# A minibinder on the basic face of an RNA 2',3'-cyclic phosphodiesterase

The surface covered by this binder consists mostly of strands and loops, with arginine and lysine side chains scattered among hydrophobic patches. It belongs to an RNA 2',3'-cyclic phosphodiesterase from a Verrucomicrobiales bacterium.

Target sequence: MSGERIRCFVALDLPGAFRDEATRVQAALRERDLFHGRYTARTNIHLTLKFLGELTPGQVKQAAVVLRGIRFPVCEVRLGGAGMFAPRIIWLKLVGADFFQARVDSELAAWFEPEARFMGHLTIARIKSARDPVALASAVEGLEIAPLTGPANSCSLFRSVLNPEGPRYELLERFEFCHD

Starting minibinder, 65 residues: QRTLTIYEYLVRDKKGKTYELYAYINQGGEIEIALTPEGADDDEDFVRFITISELKNYEIIRRLQ

In silico complex, binder last:
Amino acid sequence: MSGERIRCFVALDLPGAFRDEATRVQAALRERDLFHGRYTARTNIHLTLKFLGELTPGQVKQAAVVLRGIRFPVCEVRLGGAGMFAPRIIWLKLVGADFFQARVDSELAAWFEPEARFMGHLTIARIKSARDPVALASAVEGLEIAPLTGPANSCSLFRSVLNPEGPRYELLERFEFCHD
Amino acid sequence: QRTLTIYEYLVRDKKGKTYELYAYINQGGEIEIALTPEGADDDEDFVRFITISELKNYEIIRRLQ
Repeated sequence: MSGERIRCFVALDLPGAFRDEATRVQAALRERDLFHGRYTARTNIHLTLKFLGELTPGQVKQAAVVLRGIRFPVCEVRLGGAGMFAPRIIWLKLVGADFFQARVDSELAAWFEPEARFMGHLTIARIKSARDPVALASAVEGLEIAPLTGPANSCSLFRSVLNPEGPRYELLERFEFCHD
Repeated sequence: QRTLTIYEYLVRDKKGKTYELYAYINQGGEIEIALTPEGADDDEDFVRFITISELKNYEIIRRLQ
């Protein structure tokens, strides 16, 4: 199907403990009952390095060729504090991906605009309503996050598929980092 | 103090590309309308604010839950 479009993004693969901590934080937020919304499913918690948009199959193949060619050392990553992209998104900060993200932008620049601003984050919830959004923001700012660190050993190219229960991500290819 | 309610829709532009559209009244009492490409909801860099008059450039497909 030459007209088929495939919605794709590149993500940094995370140590499992980072998703476990994100789930713990989600439970802490749920206990506070400060908003109505949707919590990101554990399996969907990820760090987006670059959204590629809707691609033809040929464009997917080209992106994969470029990503295969990147030789990059294992990233040391760290969880930072919680925050919001107001009014809609609650996230946990992730530190350590900036140089690899910049390399991905550079290598894909012939086909994709570089990210204007990159800040590593893991989306943990989407807000639909809040009776007291100021109190919500204060509670998010006050969340205590375990100061986890660890290696990110690879990145992955995903297809995003719209699903009534939320997005479903299908792995297209994983790209291992170098252990130097 | 204004209660926040965010209304979300799946919309399509004239080229057939799909977006998530969301709208809310900000704390200053003004209506804000924003688009992200469908599936880019994790990335603030892809948020684009539009005017009410620009809504005519998009077909509403359905409301998102």

All structures and binding effects described here were predicted by computation, not measured in a laboratory.

In the starting model, the binder's first strand formed backbone hydrogen bonds with the target's K128 and A130. Its second strand faced the target's P87 and R88, and a long acidic loop ran past the target's F51, F85 and R117. Each trial made mutations in the best binder so far, called the incumbent, and was compared with it.

## The acidic loop and the N-terminal segment

Trial 1 made D42P in the acidic loop, where the aspartate had hydrogen-bonded to the target's H46 and, through a backbone bond, to H121. Predicted binding remained comparable, and the starting design stayed the incumbent. The proline formed a backbone hydrogen bond with the target's R88. Elsewhere, binder T18 lost its bond to target R7 and binder D41 its salt bridge to target R126, while binder D43 moved away from the like charge of target E115. Gains and losses may have cancelled.

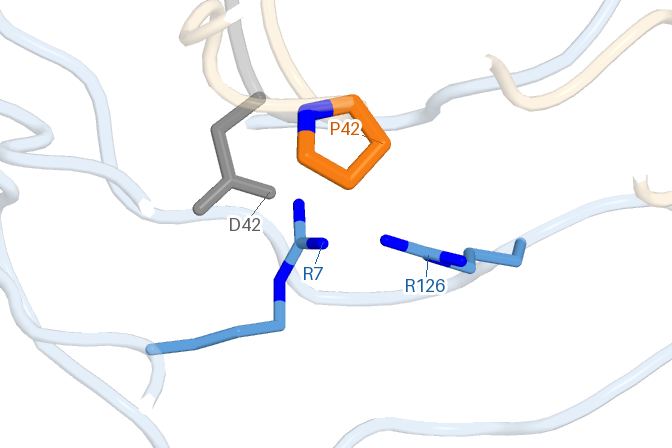
D42P near the target's R7 and R126, with the old binder laid onto the new pose, the old side chain gray, the new one orange and target residues blue. The close-ups each come from a single predicted structure, whose polar contacts are dashed; some don't hold up in repeat predictions, and the text doesn't count them.

Trial 2 combined R2Y/T3E in the binder's N-terminal loop. The arginine had only grazed the target's P133, and the threonine had rested against its R131. Computed affinity increased relative to the incumbent, and both mutations were carried forward. Y2 now packed on P133 and E3 kept the R131 contact, although binder T18 lost its hydrogen bonds to the target's R7 and E54. Aromatic rings stack well on proline, and a more negative binder plausibly suits this basic surface, but the two effects were not separated.

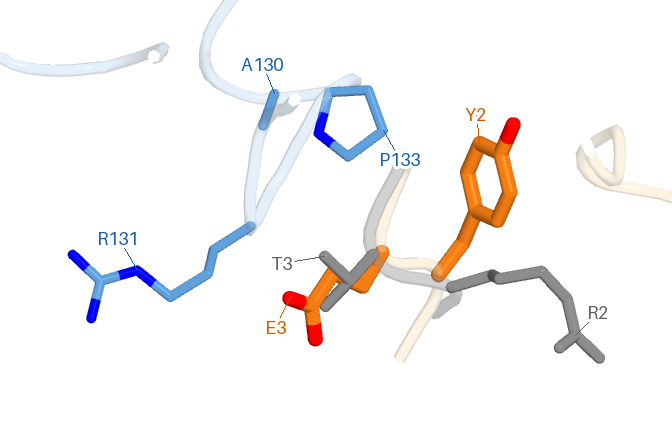
R2Y/T3E beside the target's A130, R131 and P133.

Trial 3 paired E3K/D45I. Binder E3 had lain against the target's R131. In the acidic loop, D45 had sat near the target's E115 and held its R117 through packing, a salt bridge and a hydrogen bond to the backbone. Predicted affinity turned out far lower, and the pair was discarded. The variant could not be placed reliably on the target, so there were no new contacts to read. A lysine beside R131 may have been repelled, or a branched, nonpolar isoleucine may have suited the loop poorly.

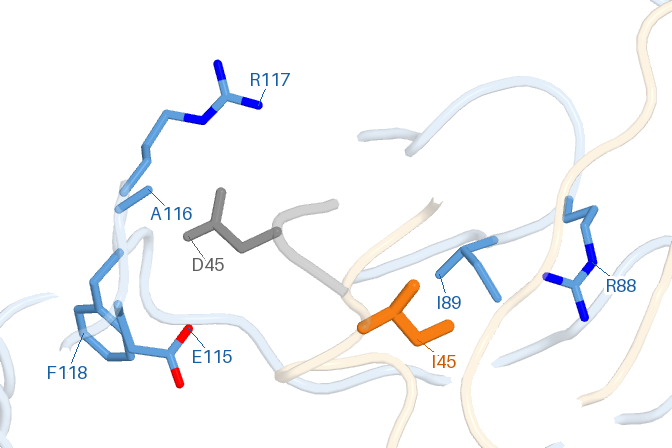
D45I, with the variant laid onto the earlier design's pose, near the target's E115, A116, R117 and F118.

Trial 4 introduced T5H in the first strand, where the threonine had made only glancing contact with the target's K128 and S129. Modelled binding improved, and this variant became the incumbent. The histidine packed on S129. Its ring reaches farther than threonine while remaining polar, which probably let it cover a hydrophilic spot next to the paired backbones.

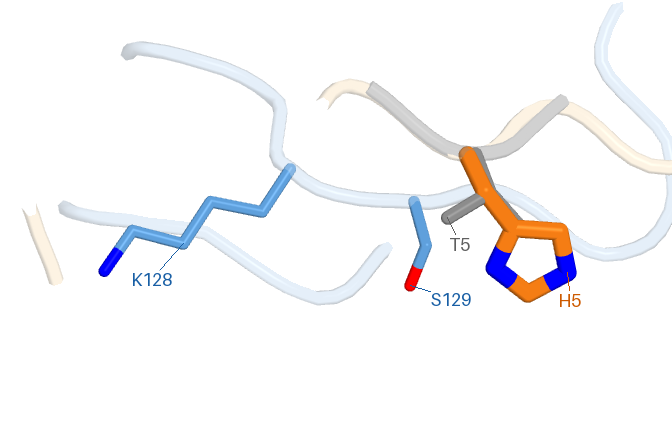
T5H beside the target's K128 and S129.

Trial 5 returned to the acidic loop with D43S/E44P. The aspartate had been close to the target's E115, and the glutamate had leaned on its F85. Predicted affinity rose above the incumbent's, and both mutations were kept. S43 and P44 each packed on F85, while binder D41 was without its salt bridge to target R126. The serine probably relieved repulsion from E115, and proline could both stiffen the loop and offer F85 a nonpolar face. Neither mutation was tested alone.

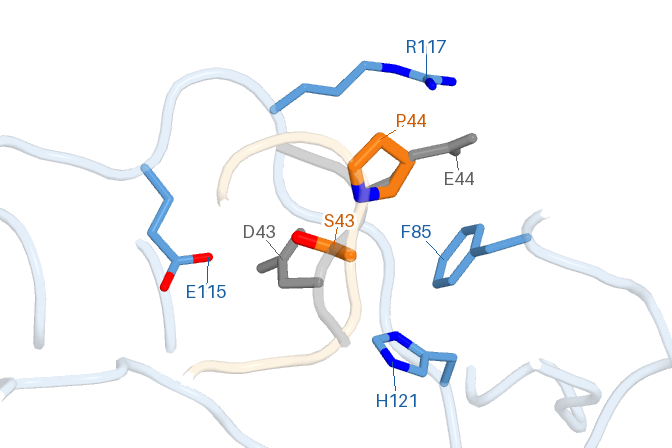
D43S/E44P among the target's F85, E115, R117 and H121.

## Around the target's R88 and F51

Trial 6 made Y22H/D42E. The tyrosine, in the second strand, had packed on the target's R88, and D42 by this stage lay against the target's I89. Computed affinity came out lower, so the incumbent stayed. H22 still touched R88, and E42 kept the I89 contact and added a salt bridge to R88. However, binder E8 and E20 both lost their own bridges to that arginine, and binder I6 lost contact with target I127. The longer acid may have drawn R88 away from its existing partners, although the histidine could also have contributed.

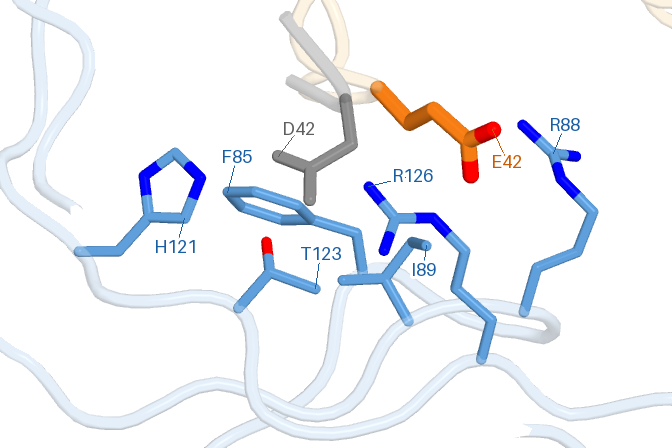
D42E with the target's R88, I89 and R126 among the surrounding residues.

Trial 7 tested Y22A alone, removing the ring that had rested on the target's R88. Binding was predicted to remain comparable, and the mutation was not adopted. The alanine still touched R88. Binder D42 gained contact with target T123, and binder I6 again lost I127. The ring at position 22 therefore appeared dispensable.

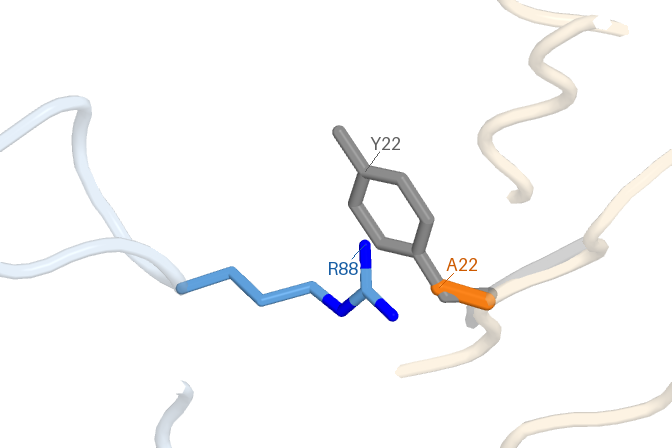
Y22A next to the target's R88.

Trial 8 made F46L in the long loop, where the phenylalanine had contacted the target's F51 and E115. Modelled affinity matched that of the incumbent, which was retained. The leucine kept F51 and gave up E115. A hydrophobic side chain against F51 seemed sufficient here, whether aromatic or aliphatic.

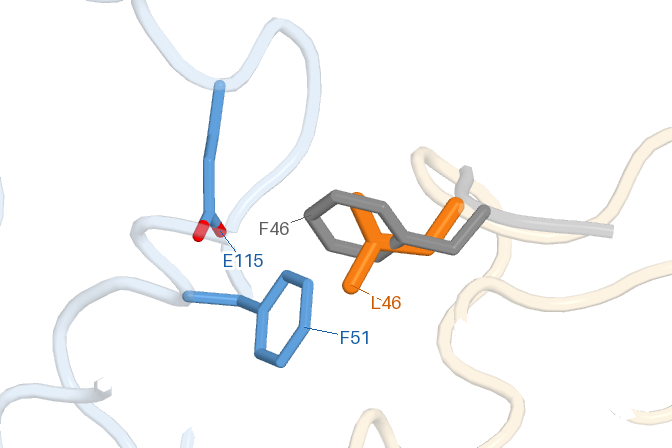
F46L near the target's F51 and E115.

Trial 9 joined Y22A/Y24W in the second strand, whose two tyrosines had covered the target's R88 and P87, respectively. Predicted affinity was essentially unchanged, and neither mutation was kept. A22 still touched R88, and W24 spanned both P87 and R88, but binder E20 lost its salt bridge to the arginine. With Y22A already neutral alone, the larger ring appeared to bring no net benefit.

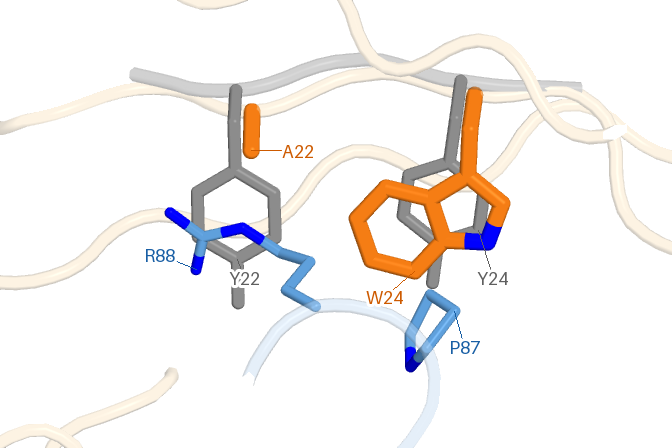
Y22A/Y24W against the target's P87 and R88.

Trial 10 shortened a second-strand acid with E20D. The glutamate had formed a salt bridge with the target's R88. Computed binding deteriorated sharply, and the mutation was rejected. The aspartate made no lasting contact with the target. Binder I6 and E8 also lost their packing and salt bridge, respectively, with target K128, and binder E38 lost its backbone hydrogen bond to target R7. Aspartate was probably too short to reach R88. Since trial 9 had lost that bridge without penalty, the wider loosening probably mattered too, perhaps because aspartate is less suited to a strand.

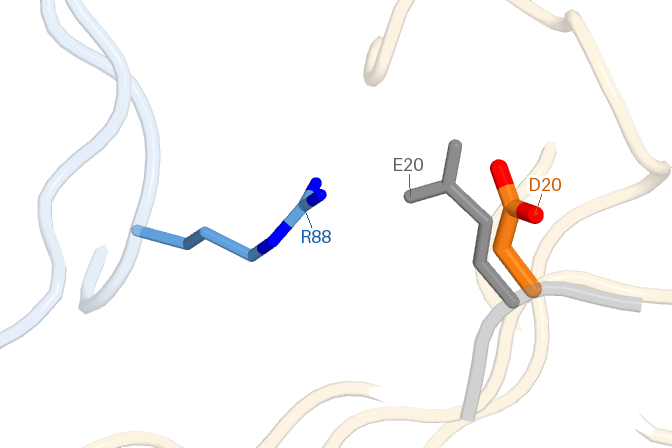
E20D opposite the target's R88.

## The binder's strands and long loop together

Trial 11 combined H5F/D41E. The histidine had packed on the target's S129, and the loop aspartate on its T48. Predicted affinity fell far below the incumbent's, and both mutations were dropped. The binder docked differently, with F5 finding no stable partner and E41 only brushing the target's R38, R126, K128 and P167. Phenylalanine may have been too nonpolar for the S129 site, or glutamate too long for the loop, but the shifted pose left the cause unclear.

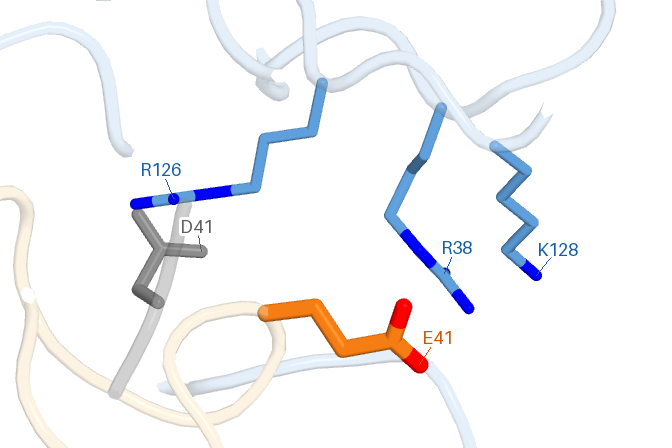
D41E near the target's R38, R126 and K128, with the old binder laid onto the new pose.

Trial 12 made Y24L/D42E, replacing the ring on the target's P87 and the aspartate on its I89. Modelled affinity turned out much lower, leaving the incumbent in place. The pose again changed: L24 had no consistent contact, and E42 lay against the target's L162. P87 may need a flat aromatic partner, since tryptophan had been tolerated. However, D42E had now appeared in two losing variants and was equally suspect.

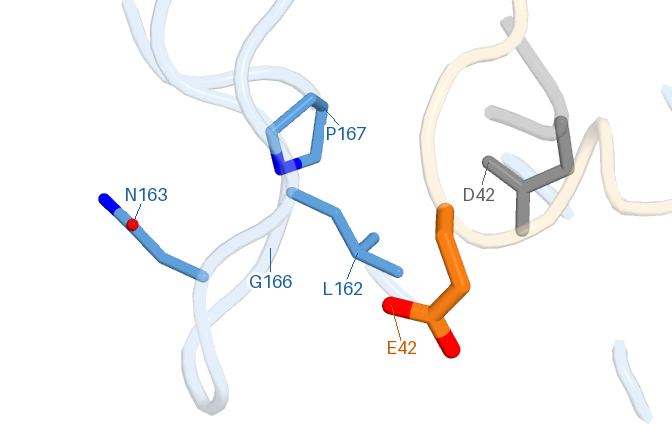
D42E near the target's L162, N163, G166 and P167, with the old binder laid onto the new pose.

Trial 13 introduced E38R/A40M in the long loop. The glutamate had packed on the target's R7 and L162, holding R7 with both a salt bridge and a backbone hydrogen bond, while the alanine had touched the target's F51. Predicted binding deteriorated, and the pair was set aside. The new arginine kept the packing and backbone bond but lost the bridge. M40 reached the target's F9, T48 and F51 and made a backbone bond with R126, while binder F46 lost F51 and binder E8 lost its bridge to target K128. Placing a positive charge beside R7 was a likely cost, and the methionine may have crowded out F46.

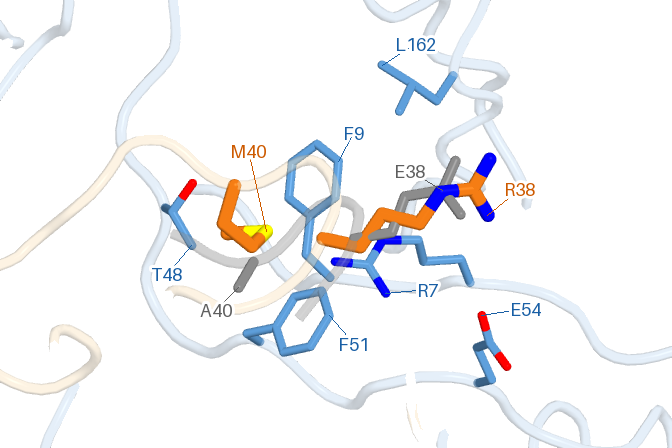
E38R/A40M among the target's R7, F9, T48, F51 and L162.

Trial 14 made D42N/S43A, at loop residues that had contacted the target's I89 and F85, respectively. Computed affinity decreased greatly relative to the incumbent, and neither was kept. N42 only skimmed the target's F85 and H121, while A43 stayed on F85. Binder D41 gained bonds to the target's T123 and R126, and binder Q65 packed on K128, but the binder's E8, E38 and F46 lost their bridge to K128, packing on L162 and packing on F51, respectively. Losing the charge or the hydroxyl may have reshaped the loop. Uncharged proline had been tolerated at position 42 in the starting design, so charge alone was an incomplete explanation.

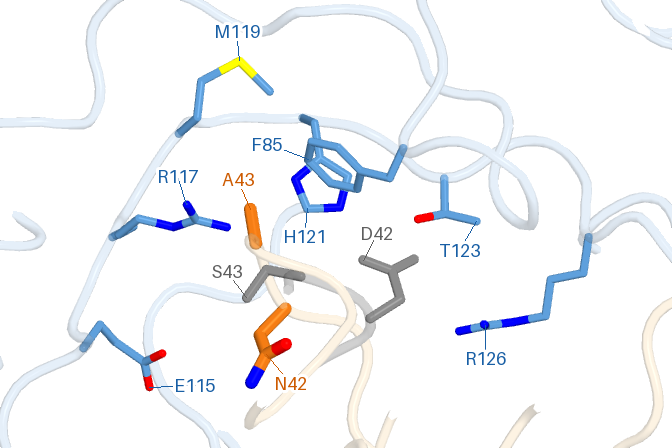
D42N/S43A near the target's F85, H121, T123 and R126.

Trial 15 paired Y24W/D45G. The tyrosine had covered the target's P87, and the aspartate by now packed on its A116 and hydrogen-bonded to the R117 backbone. Predicted affinity proved about the same, and the incumbent stood. W24 stayed on P87, while G45 scarcely reached R117. The D45 side chain thus seemed unnecessary in this setting, suggesting that the failure in trial 3 owed more to the incoming lysine or isoleucine than to the missing aspartate.

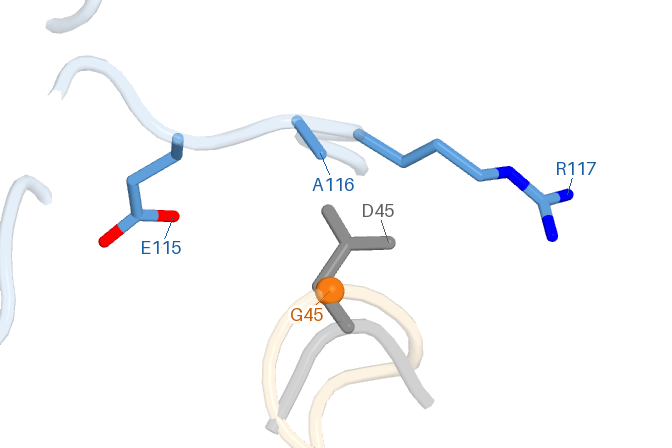
D45G beside the target's E115, A116 and R117.

Trial 16 made I6V in the first strand. The isoleucine had packed on the target's P87, R88, I127 and K128, with a backbone-to-backbone hydrogen bond to K128. Modelled binding deteriorated, and isoleucine was retained. Valine preserved the hydrogen bond and the packing on R88 and K128, but no longer reached P87 or I127. With one carbon fewer, it probably left this hydrophobic site underfilled.

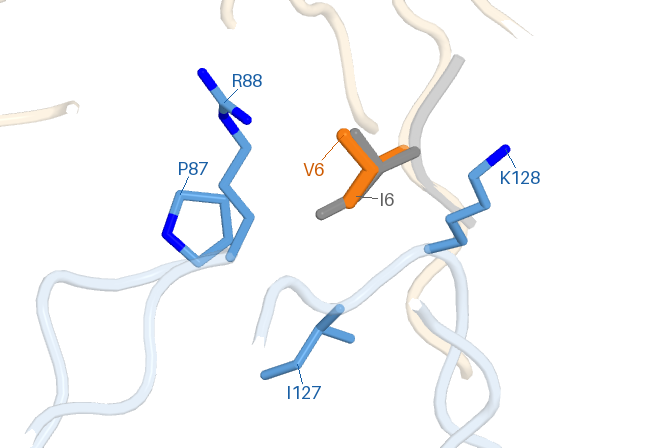
I6V among the target's P87, R88, I127 and K128.

## The interface as a whole

The best design was the incumbent established in trial 5, carrying R2Y/T3E/T5H/D43S/E44P. It was predicted to bind far better than the starting design, with a confidently modelled interface.

Final sequence: QYELHIYEYLVRDKKGKTYELYAYINQGGEIEIALTPEGADDSPDFVRFITISELKNYEIIRRLQ

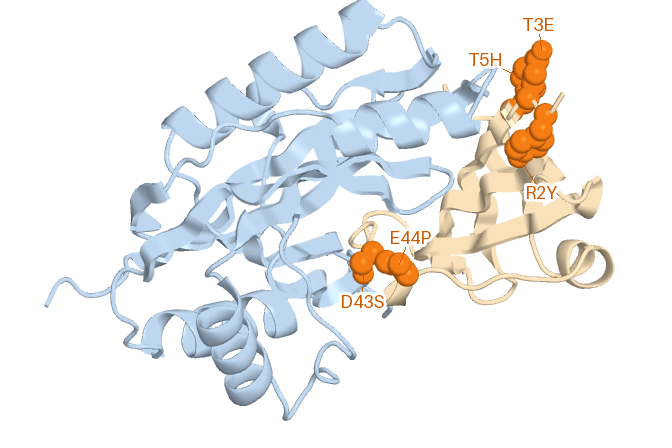
The whole final complex, with the target pale blue, the binder pale orange and the side chains that differ from the start shown as orange spheres.

The predictions favored a binder strand paired with the target's backbone through L4 and I6, with the full length of isoleucine at position 6 and a polar ring at position 5 against target S129. They also favored Y2 on target P133 together with E3 beside target R131, and kept an aromatic residue at position 24 over target P87.

On the basic surface, the preferred model used glutamates: binder E20 against target R88, E8 against R88 and K128, and E38 against R7. Only position 20 was tested alone, and there the same charge on a shorter side chain was not enough. In the long loop, the predictions favored S43 and P44 together on target F85, with a hydrophobic residue at position 46 on target F51. Positions 22 and 45 tolerated much smaller residues.

The clearest changes to avoid were shortening the binder's I6 or E20. Positive charges at positions 3 and 38, phenylalanine at 5, leucine at 24, methionine at 40, glutamate at 41, and glutamate or asparagine at 42 also accompanied weaker predicted binding, though always alongside a second mutation.